Changing a minibinder against a bacterial sulfotransferase

The target is a sulfotransferase family protein from a Flavobacteriales bacterium: MDTDIMSTKPTKVFCIGFMKTGTTTMNSALTILGYRVSHRSWRLLPAIMKGDWNSVANHAEAWDALEDNPIPLIFKELDQLFPNSKFILTKRDPEKWYQSVSYHIGRLRSPMHEWVFGKGKGLPIEDKDHTIEVFNQHTESVLTYFKERPQDLLVLDVTTDSNWKTICDFLGVSTPSVPFPHSNRSKFEQSKISRPKQKFKFIKKQVFNPMKIGYYSLMGYLPTPETRIKS

The starting binder has 88 residues: DDDDDDDLTDDSLRLLRRVQRAFLEAARENEELREELATFLGLVDDDDDDDDDEAIFESFLSLLREVGLSPEDFRRVRRILREVRGSA

Here is the predicted structure of the unmutated complex.
């Protein structure tokens, strides 16, 4: 009569730290713990912008843990859609974070970054102060939201708090026998890809991404920069 | 530094950006074109795989006919896209 292992689902987890705060380490850790961690959550952005929370909930239902843009900025809505979920905020020194995210994004505009940082602010290298303020405001918004529910939020500095005990105690799961995974991977030098595929990816970045940004701006879907730095 | 291998000519980039602006101007006042543009942009969002590049290019070319590009600009864009694919 005890088939409960198959019927017992882990508590749903939302990783709500911004990219470049140790999210790769958290993905690895949750995967080792047996969580099915979401793929391609970025596809939710149109639904989020249109207020189609049924589509968001359907996507999130398929996974035990979700992370990466756009998940961090919709944590309030996810809390309402999935009561009894747990949230992990990975944090980082804002200056080191800015350097990492600016390097990662470079000069690539995307609809996601325009949505994250606000219309016209999707390139961190163009406005350091605003980019850091969005980061800090997100941290403050999360801490304020969970102030009366500290058991539902783990705040983690991956560089100092990277251990199984902290995470496993929070999640209520057993510590695995393997070492806690590394947070920083060396960059791999990319081999030169064939010129046709590189030119197509370049056209996607130089033409189609700006077309998406323009379309979302026309439809009024992109938040203002002020929205991202004020509650 | 590796960006040199990815560059189109400056003239080609200027043309493609003019086309982008023409789409957005036309879509501002035309609901049917806005819906067709949304459908096209969904193809780009849903396709992480290079296998559907041909469908993306053909849909983009179909949209170009509705934006009112000169025949010269249309043929130039088509040539650019086919050169990127490596097909004759």

The site lies mainly along the target's helical stretch from Arg195 to Met219, where lysines mingle with hydrophobic residues, and extends to a second patch between Arg40 and Lys50. The binder faces it with several helices and an aspartate-rich loop. All structures and outcomes here come from computer prediction, and none from laboratory measurement. Each change is to the binder and is judged against the working design, the best so far, which is initially the starting sequence.

1. What does Arg28→Tyr do? Predicted affinity stays about level. In the binder's second helix, either side chain rests against the target's Leu218, so the ring finds no new partner, and binder Leu16 slips off the target's Val207. Arg28 stays.

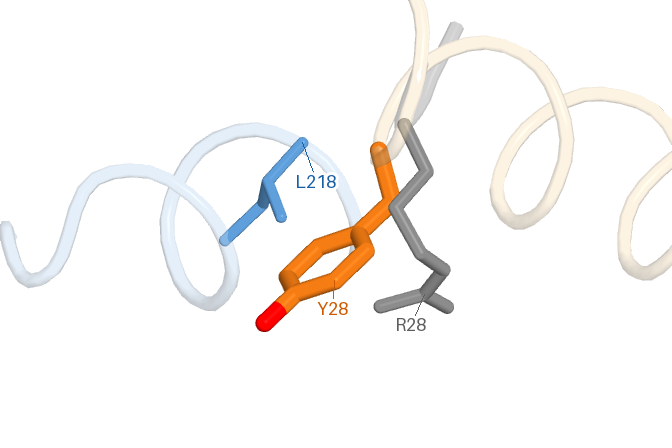
Arg28→Tyr beside the target's Leu218, with the old side chain gray, the new one orange and target residues blue. These views use one predicted model apiece and draw its polar contacts as dashes; the discussion ignores those that don't recur across predictions.

2. How does Ala27→Ile + Ala38→Trp + Leu41→His fare? It is expected to reduce affinity and is set aside. The binder cannot be placed reliably, so its new contacts are unknown. Originally, Ala27 grazes the target's Leu218, Ala38 meets Tyr215, and Leu41 nestles among Met211, Lys212 and Tyr215. Enlarging the alanines or putting polar histidine in that hydrophobic niche could each be responsible.

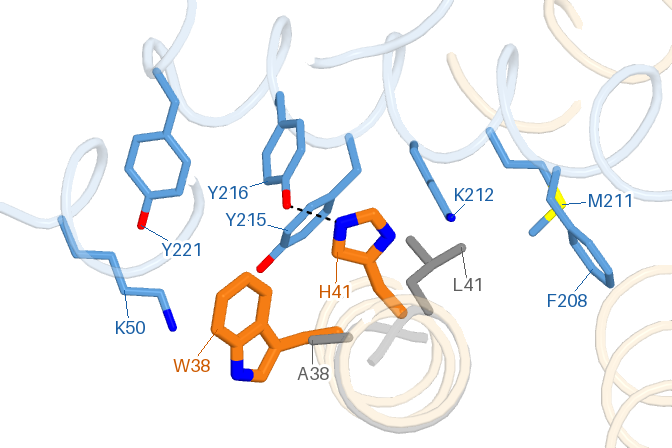
Leu41→His and Ala38→Trp near the target's Met211, Lys212 and Tyr215.

3. What about Gln20→Arg + Leu41→Pro + Asp48→Glu? The result is a large predicted loss, with no dependable binding position, and the changes are dropped. Gln20 and Leu41 originally share the target's Met211, while Asp48 pairs with its Arg40 and Arg43. Proline is a plausible culprit, since it can disrupt the binder's third helix, but this design cannot separate the causes.

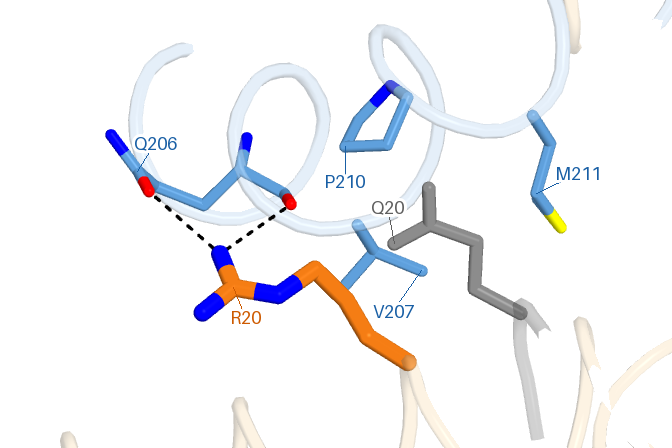
Gln20→Arg near the target's Val207, Pro210 and Met211.

4. Does Asp2→Ser + Asp48→Glu matter? Predicted affinity hardly moves, so neither is kept. Binder position 2 has no lasting contact either way. In the loop, Glu48 gives up the salt bridges to the target's Arg40 and Arg43, suggesting that these pairings are dispensable.

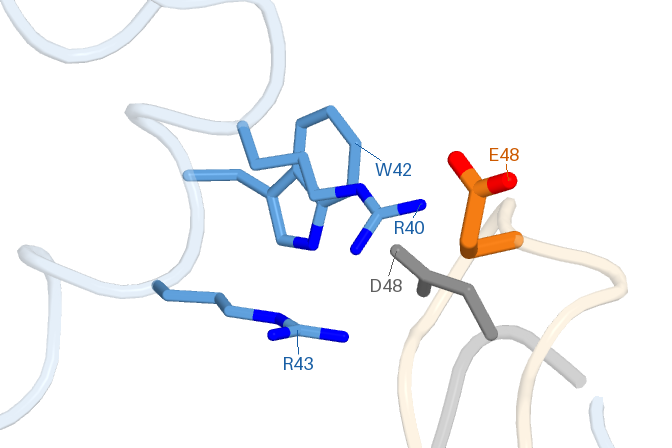
Asp48→Glu beside the target's Arg40, Trp42 and Arg43.

5. What comes of Val44→Trp? Little difference in affinity is expected. The larger loop residue keeps the target's Phe208 and Lys212 and reaches Lys204, but binder Asp48 loses its salt bridge to the target's Arg40. The extra bulk fits without evident benefit, and Val44 remains.

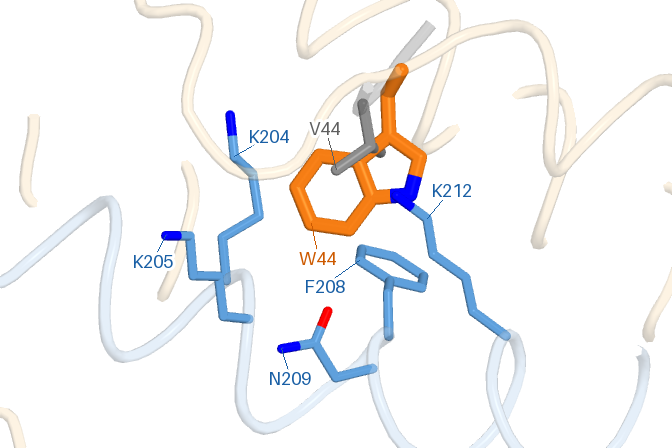
Val44→Trp among the target's Lys204, Phe208 and Lys212.

6. And Gln20→Arg alone? Predicted affinity rises, making this the working design. Glutamine meets the target's Met211, whereas arginine also lies against Pro210. With no salt bridge appearing, its longer side chain probably helps by covering more hydrophobic surface. Together with design 4, this points to Pro41 as the likely problem in design 3.

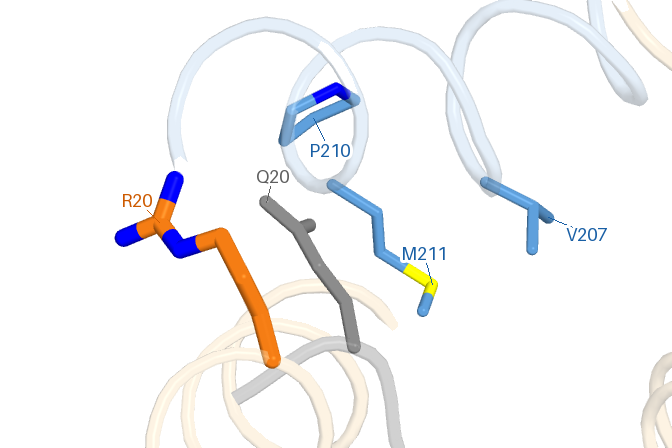
Gln20→Arg beside the target's Pro210 and Met211.

7. What follows from Leu16→Phe + Val84→Phe? There is a predicted gain, and both are carried forward. Their target partners are unchanged: Val207 for position 16, and Phe200 and Ile203 for position 84 in the last helix. The rings may cover these hydrophobic residues more fully. Binder Asp51 also gains a salt bridge to the target's Lys204, so the credit cannot be assigned.

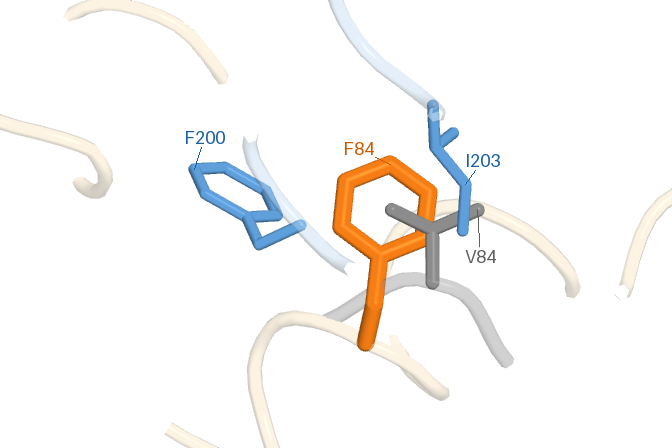
Val84→Phe beside the target's Phe200 and Ile203.

8. How does Leu8→Glu + Leu37→Val + Asp50→Gly compare? Predicted affinity falls, and the working design stands. Glu8 abandons the target's Ile203 and Gln206, Gly50 forfeits a salt bridge to Arg40, and the smaller Val37 still meets Tyr215. The binder shifts, pulling its Leu41 off the target's Met211. New loop salt bridges apparently fail to compensate.

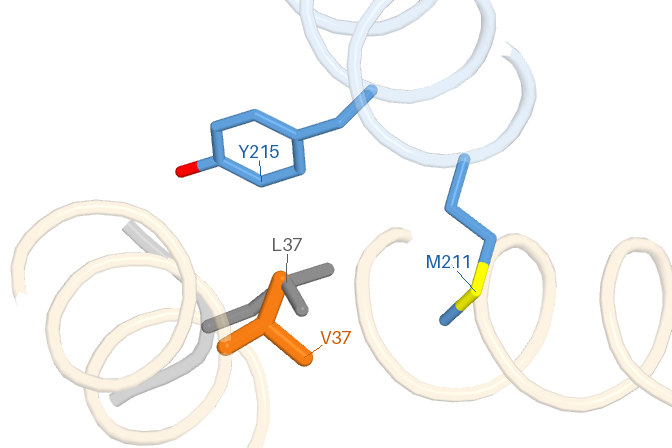
Leu37→Val near the target's Met211 and Tyr215.

9. What happens with Phe60→Trp? It is expected to reduce affinity, so Phe60 stays. From the fourth helix, tryptophan retains the target's Phe208 and Met211 and adds Val207, but binder Leu41 loses its contact with Met211. The bigger ring may crowd an already well-filled region.

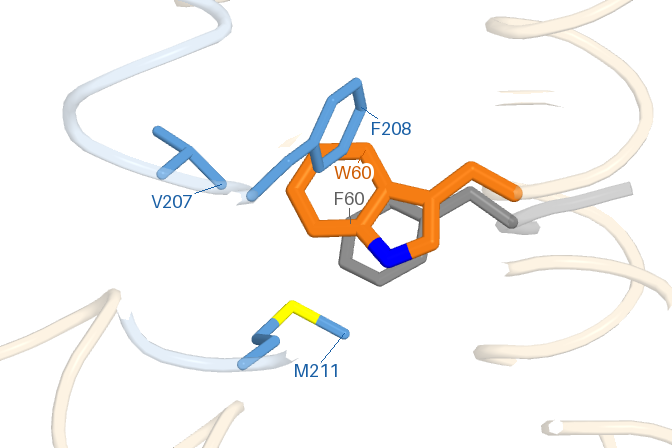
Phe60→Trp among the target's Val207, Phe208 and Met211.

10. Where does Leu37→Ile + Asp53→Phe + Glu83→Arg lead? To a predicted gain, and all three enter the working design. Ile37 stays on the target's Tyr215, and position 83 makes no persistent contact before or after. Phe53 remains on the target's Phe200 and trades a salt bridge with Lys204 for contact with Pro196. An aromatic ring plausibly suits that patch, though it is not tested alone.

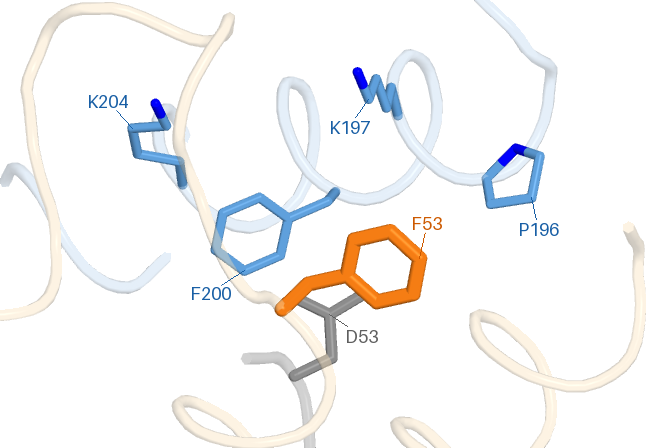
Asp53→Phe near the target's Pro196, Phe200 and Lys204.

11. What is the effect of Asp48→Glu + Ser87→Asp? Predicted affinity is essentially unchanged, and neither is adopted. Asp48 now pairs with the target's Lys201, a salt bridge that glutamate loses, while Asp87 lets go of Lys199. Again, the salt bridge at binder position 48 seems to count for little.

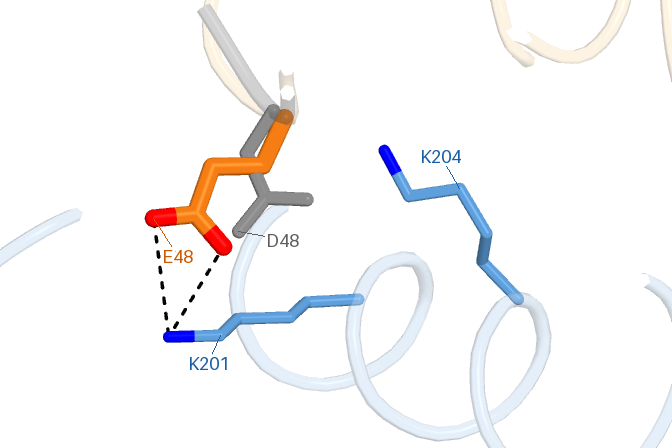
Asp48→Glu near the target's Lys201 and Lys204.

12. What does Ala38→Gly + Gly42→Asp + Asp45→Asn bring? This combination is expected to enhance affinity and is kept. Where Gly42 had no stable partner, Asp42 touches the target's Pro46, forms a salt bridge with Lys50 and hydrogen-bonds to Tyr216. Gly38 only brushes the target's Tyr215, which binder Arg34 now engages through a backbone hydrogen bond. Asn45 stays against the target's Arg43 without a salt bridge. Asp42 is the likeliest contributor, although nothing isolates it.

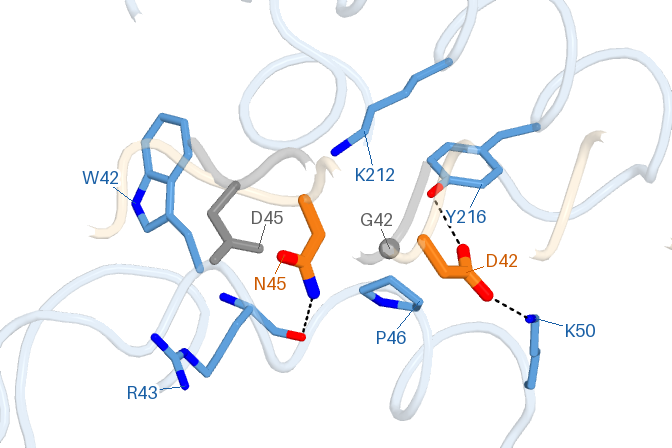
Asp45→Asn and Gly42→Asp near the target's Arg43, Pro46, Lys50 and Tyr216.

13. How about Asp46→Ala? Predicted affinity rises, and the change joins the working design. The aspartate lay against the target's Trp42; alanine instead meets Lys205 and makes a backbone hydrogen bond to Lys201. Binder Asn45 and Asp48 take over contact with Trp42. A small, neutral residue may let this crowded run of negative charges settle more comfortably.

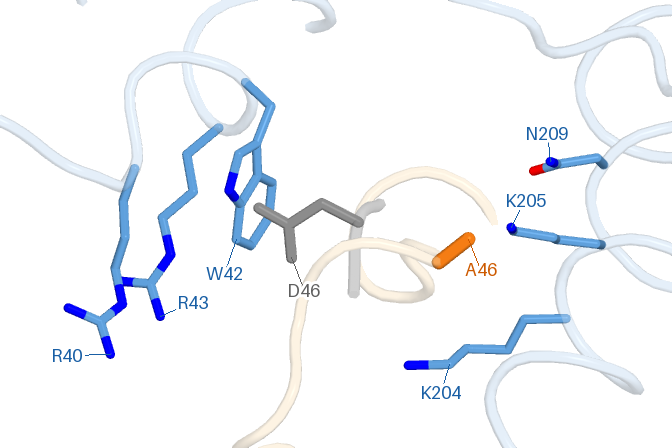
Asp46→Ala near the target's Trp42, Lys204 and Lys205.

14. Does Val44→Ile make a difference? The affinity prediction is much the same. Both residues lie against the target's Lys204 and Phe208, with a backbone hydrogen bond to Lys212, though binder Ala46 loses its bond to Lys201. As with tryptophan, added size brings no clear return, and valine stays.

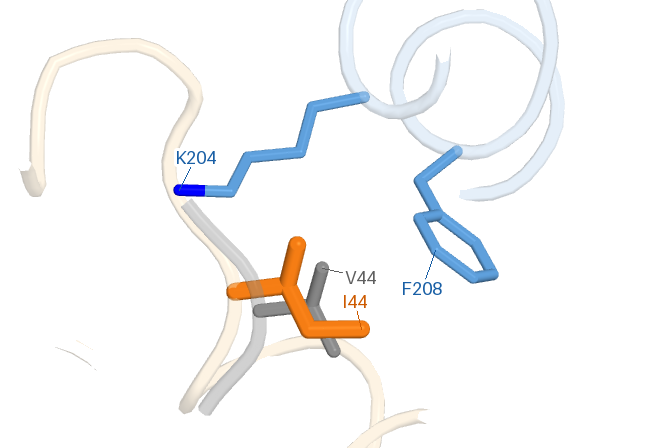
Val44→Ile beside the target's Lys204 and Phe208.

15. What results from Arg28→Lys + Phe40→Leu + Val44→Ala? A predicted loss, so the set is discarded. Lys28 still reaches the target's Leu218, but Leu40 no longer holds Phe208, and Ala44 keeps Phe208 while losing Lys204. Shrinking both residues around the target's Phe208 probably leaves that ring poorly covered.

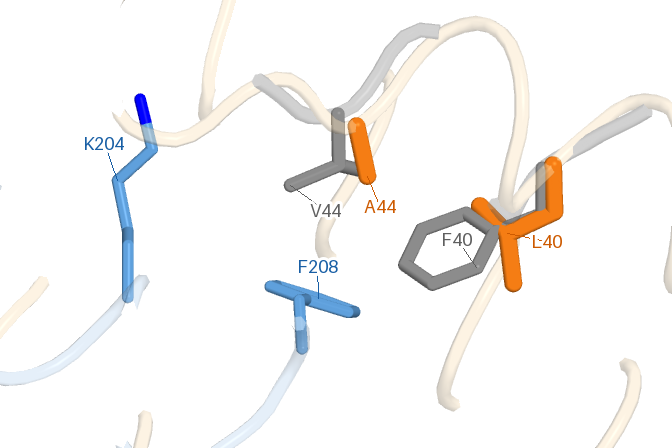
Val44→Ala and Phe40→Leu near the target's Lys204 and Phe208.

16. How does Val19→Tyr + Arg28→Tyr + Asp42→Tyr turn out? Predicted affinity falls sharply, and none is retained. Tyr19 merely skims the target's Met211, against which valine sat. Tyr42 keeps the target's Pro46 but loses the salt bridge to Lys50 and the hydrogen bond to Tyr216. Since Tyr28 still meets Leu218 and made little difference in design 1, suspicion falls on the other two.

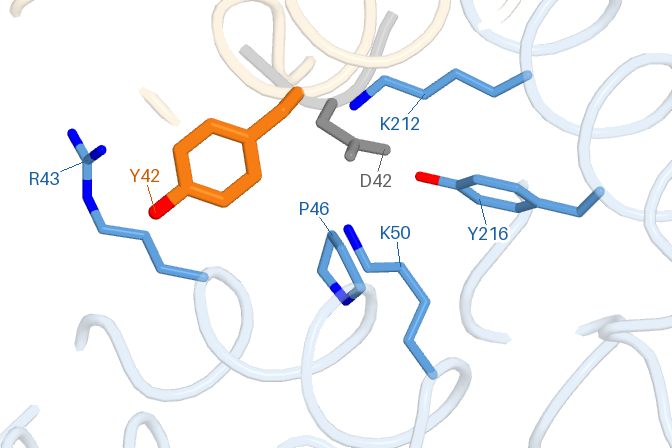
Asp42→Tyr near the target's Pro46, Lys50 and Tyr216.

17. What does Gly38→Met do? It is expected to reduce affinity, and glycine stays. Methionine presses against the target's Lys50 and Tyr215, which on paper adds contact. The contacts leave the loss unexplained, though bulk here may hinder the third helix's approach, consistent with Trp38 in design 2.

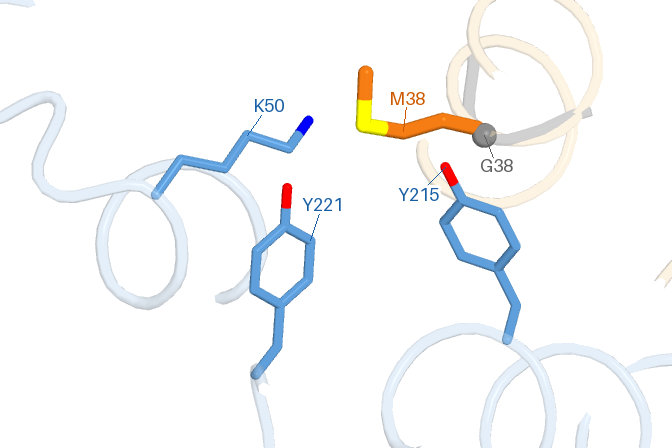
Gly38→Met beside the target's Lys50 and Tyr215.

18. What about Asp5→Glu? Predicted affinity holds roughly steady, and Asp5 remains. Either acid in the binder's first helix only grazes the target's Lys199, so the extra length finds nothing new.

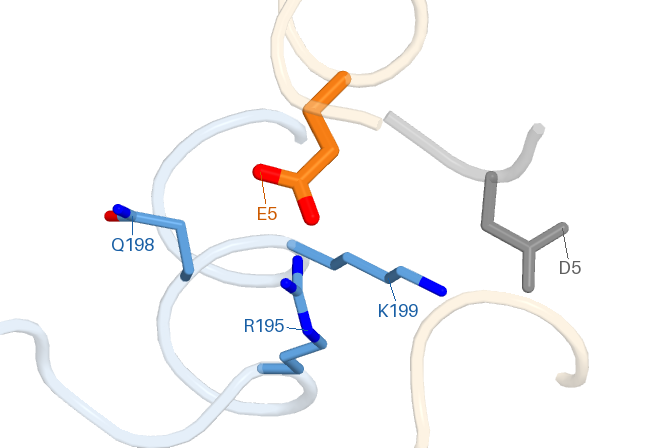
Asp5→Glu near the target's Arg195, Gln198 and Lys199, with the old binder overlaid on the new pose.

The best overall is design 13, with a confidently modelled interface and a large predicted gain over the start. It carries Leu16→Phe + Gln20→Arg + Leu37→Ile + Ala38→Gly + Gly42→Asp + Asp45→Asn + Asp46→Ala + Asp53→Phe + Glu83→Arg + Val84→Phe.

Its sequence is: DDDDDDDLTDDSLRLFRRVRRAFLEAARENEELREEIGTFLDLVNADDDDDDFEAIFESFLSLLREVGLSPEDFRRVRRILRRFRGSA

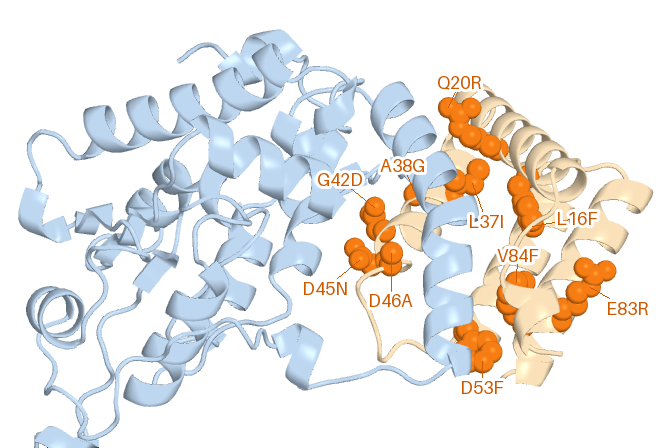
The whole final complex, with the target pale blue, the binder pale orange and side chains that differ from the start as orange spheres.

For this target, the predictions favor well-fitted hydrophobic cover along the helical face from Phe200 to Tyr215. Binder Phe53 and Phe84 cover the target's Phe200 and Ile203, and Phe16 covers Val207, although these rings were introduced alongside other changes. Binder Phe40, Val44 and Phe60 surround the target's Phe208, Leu41 sits among Met211, Lys212 and Tyr215, and Arg20 extends the cover to Pro210.

At the edges, the predictions favor an acid at binder position 42, facing the target's Lys50 and Tyr216, and small neutral residues at 38 and 46. Positions 5, 28 and 48 tolerate substitutions, as 44 does larger hydrophobic ones. They argue against bulk at 38 and tryptophan at 60. More tentatively, because the evidence comes from combinations, they disfavor proline or histidine at 41, tyrosine at 19 or 42, an acid at 8, and shrinking 40 and 44 together.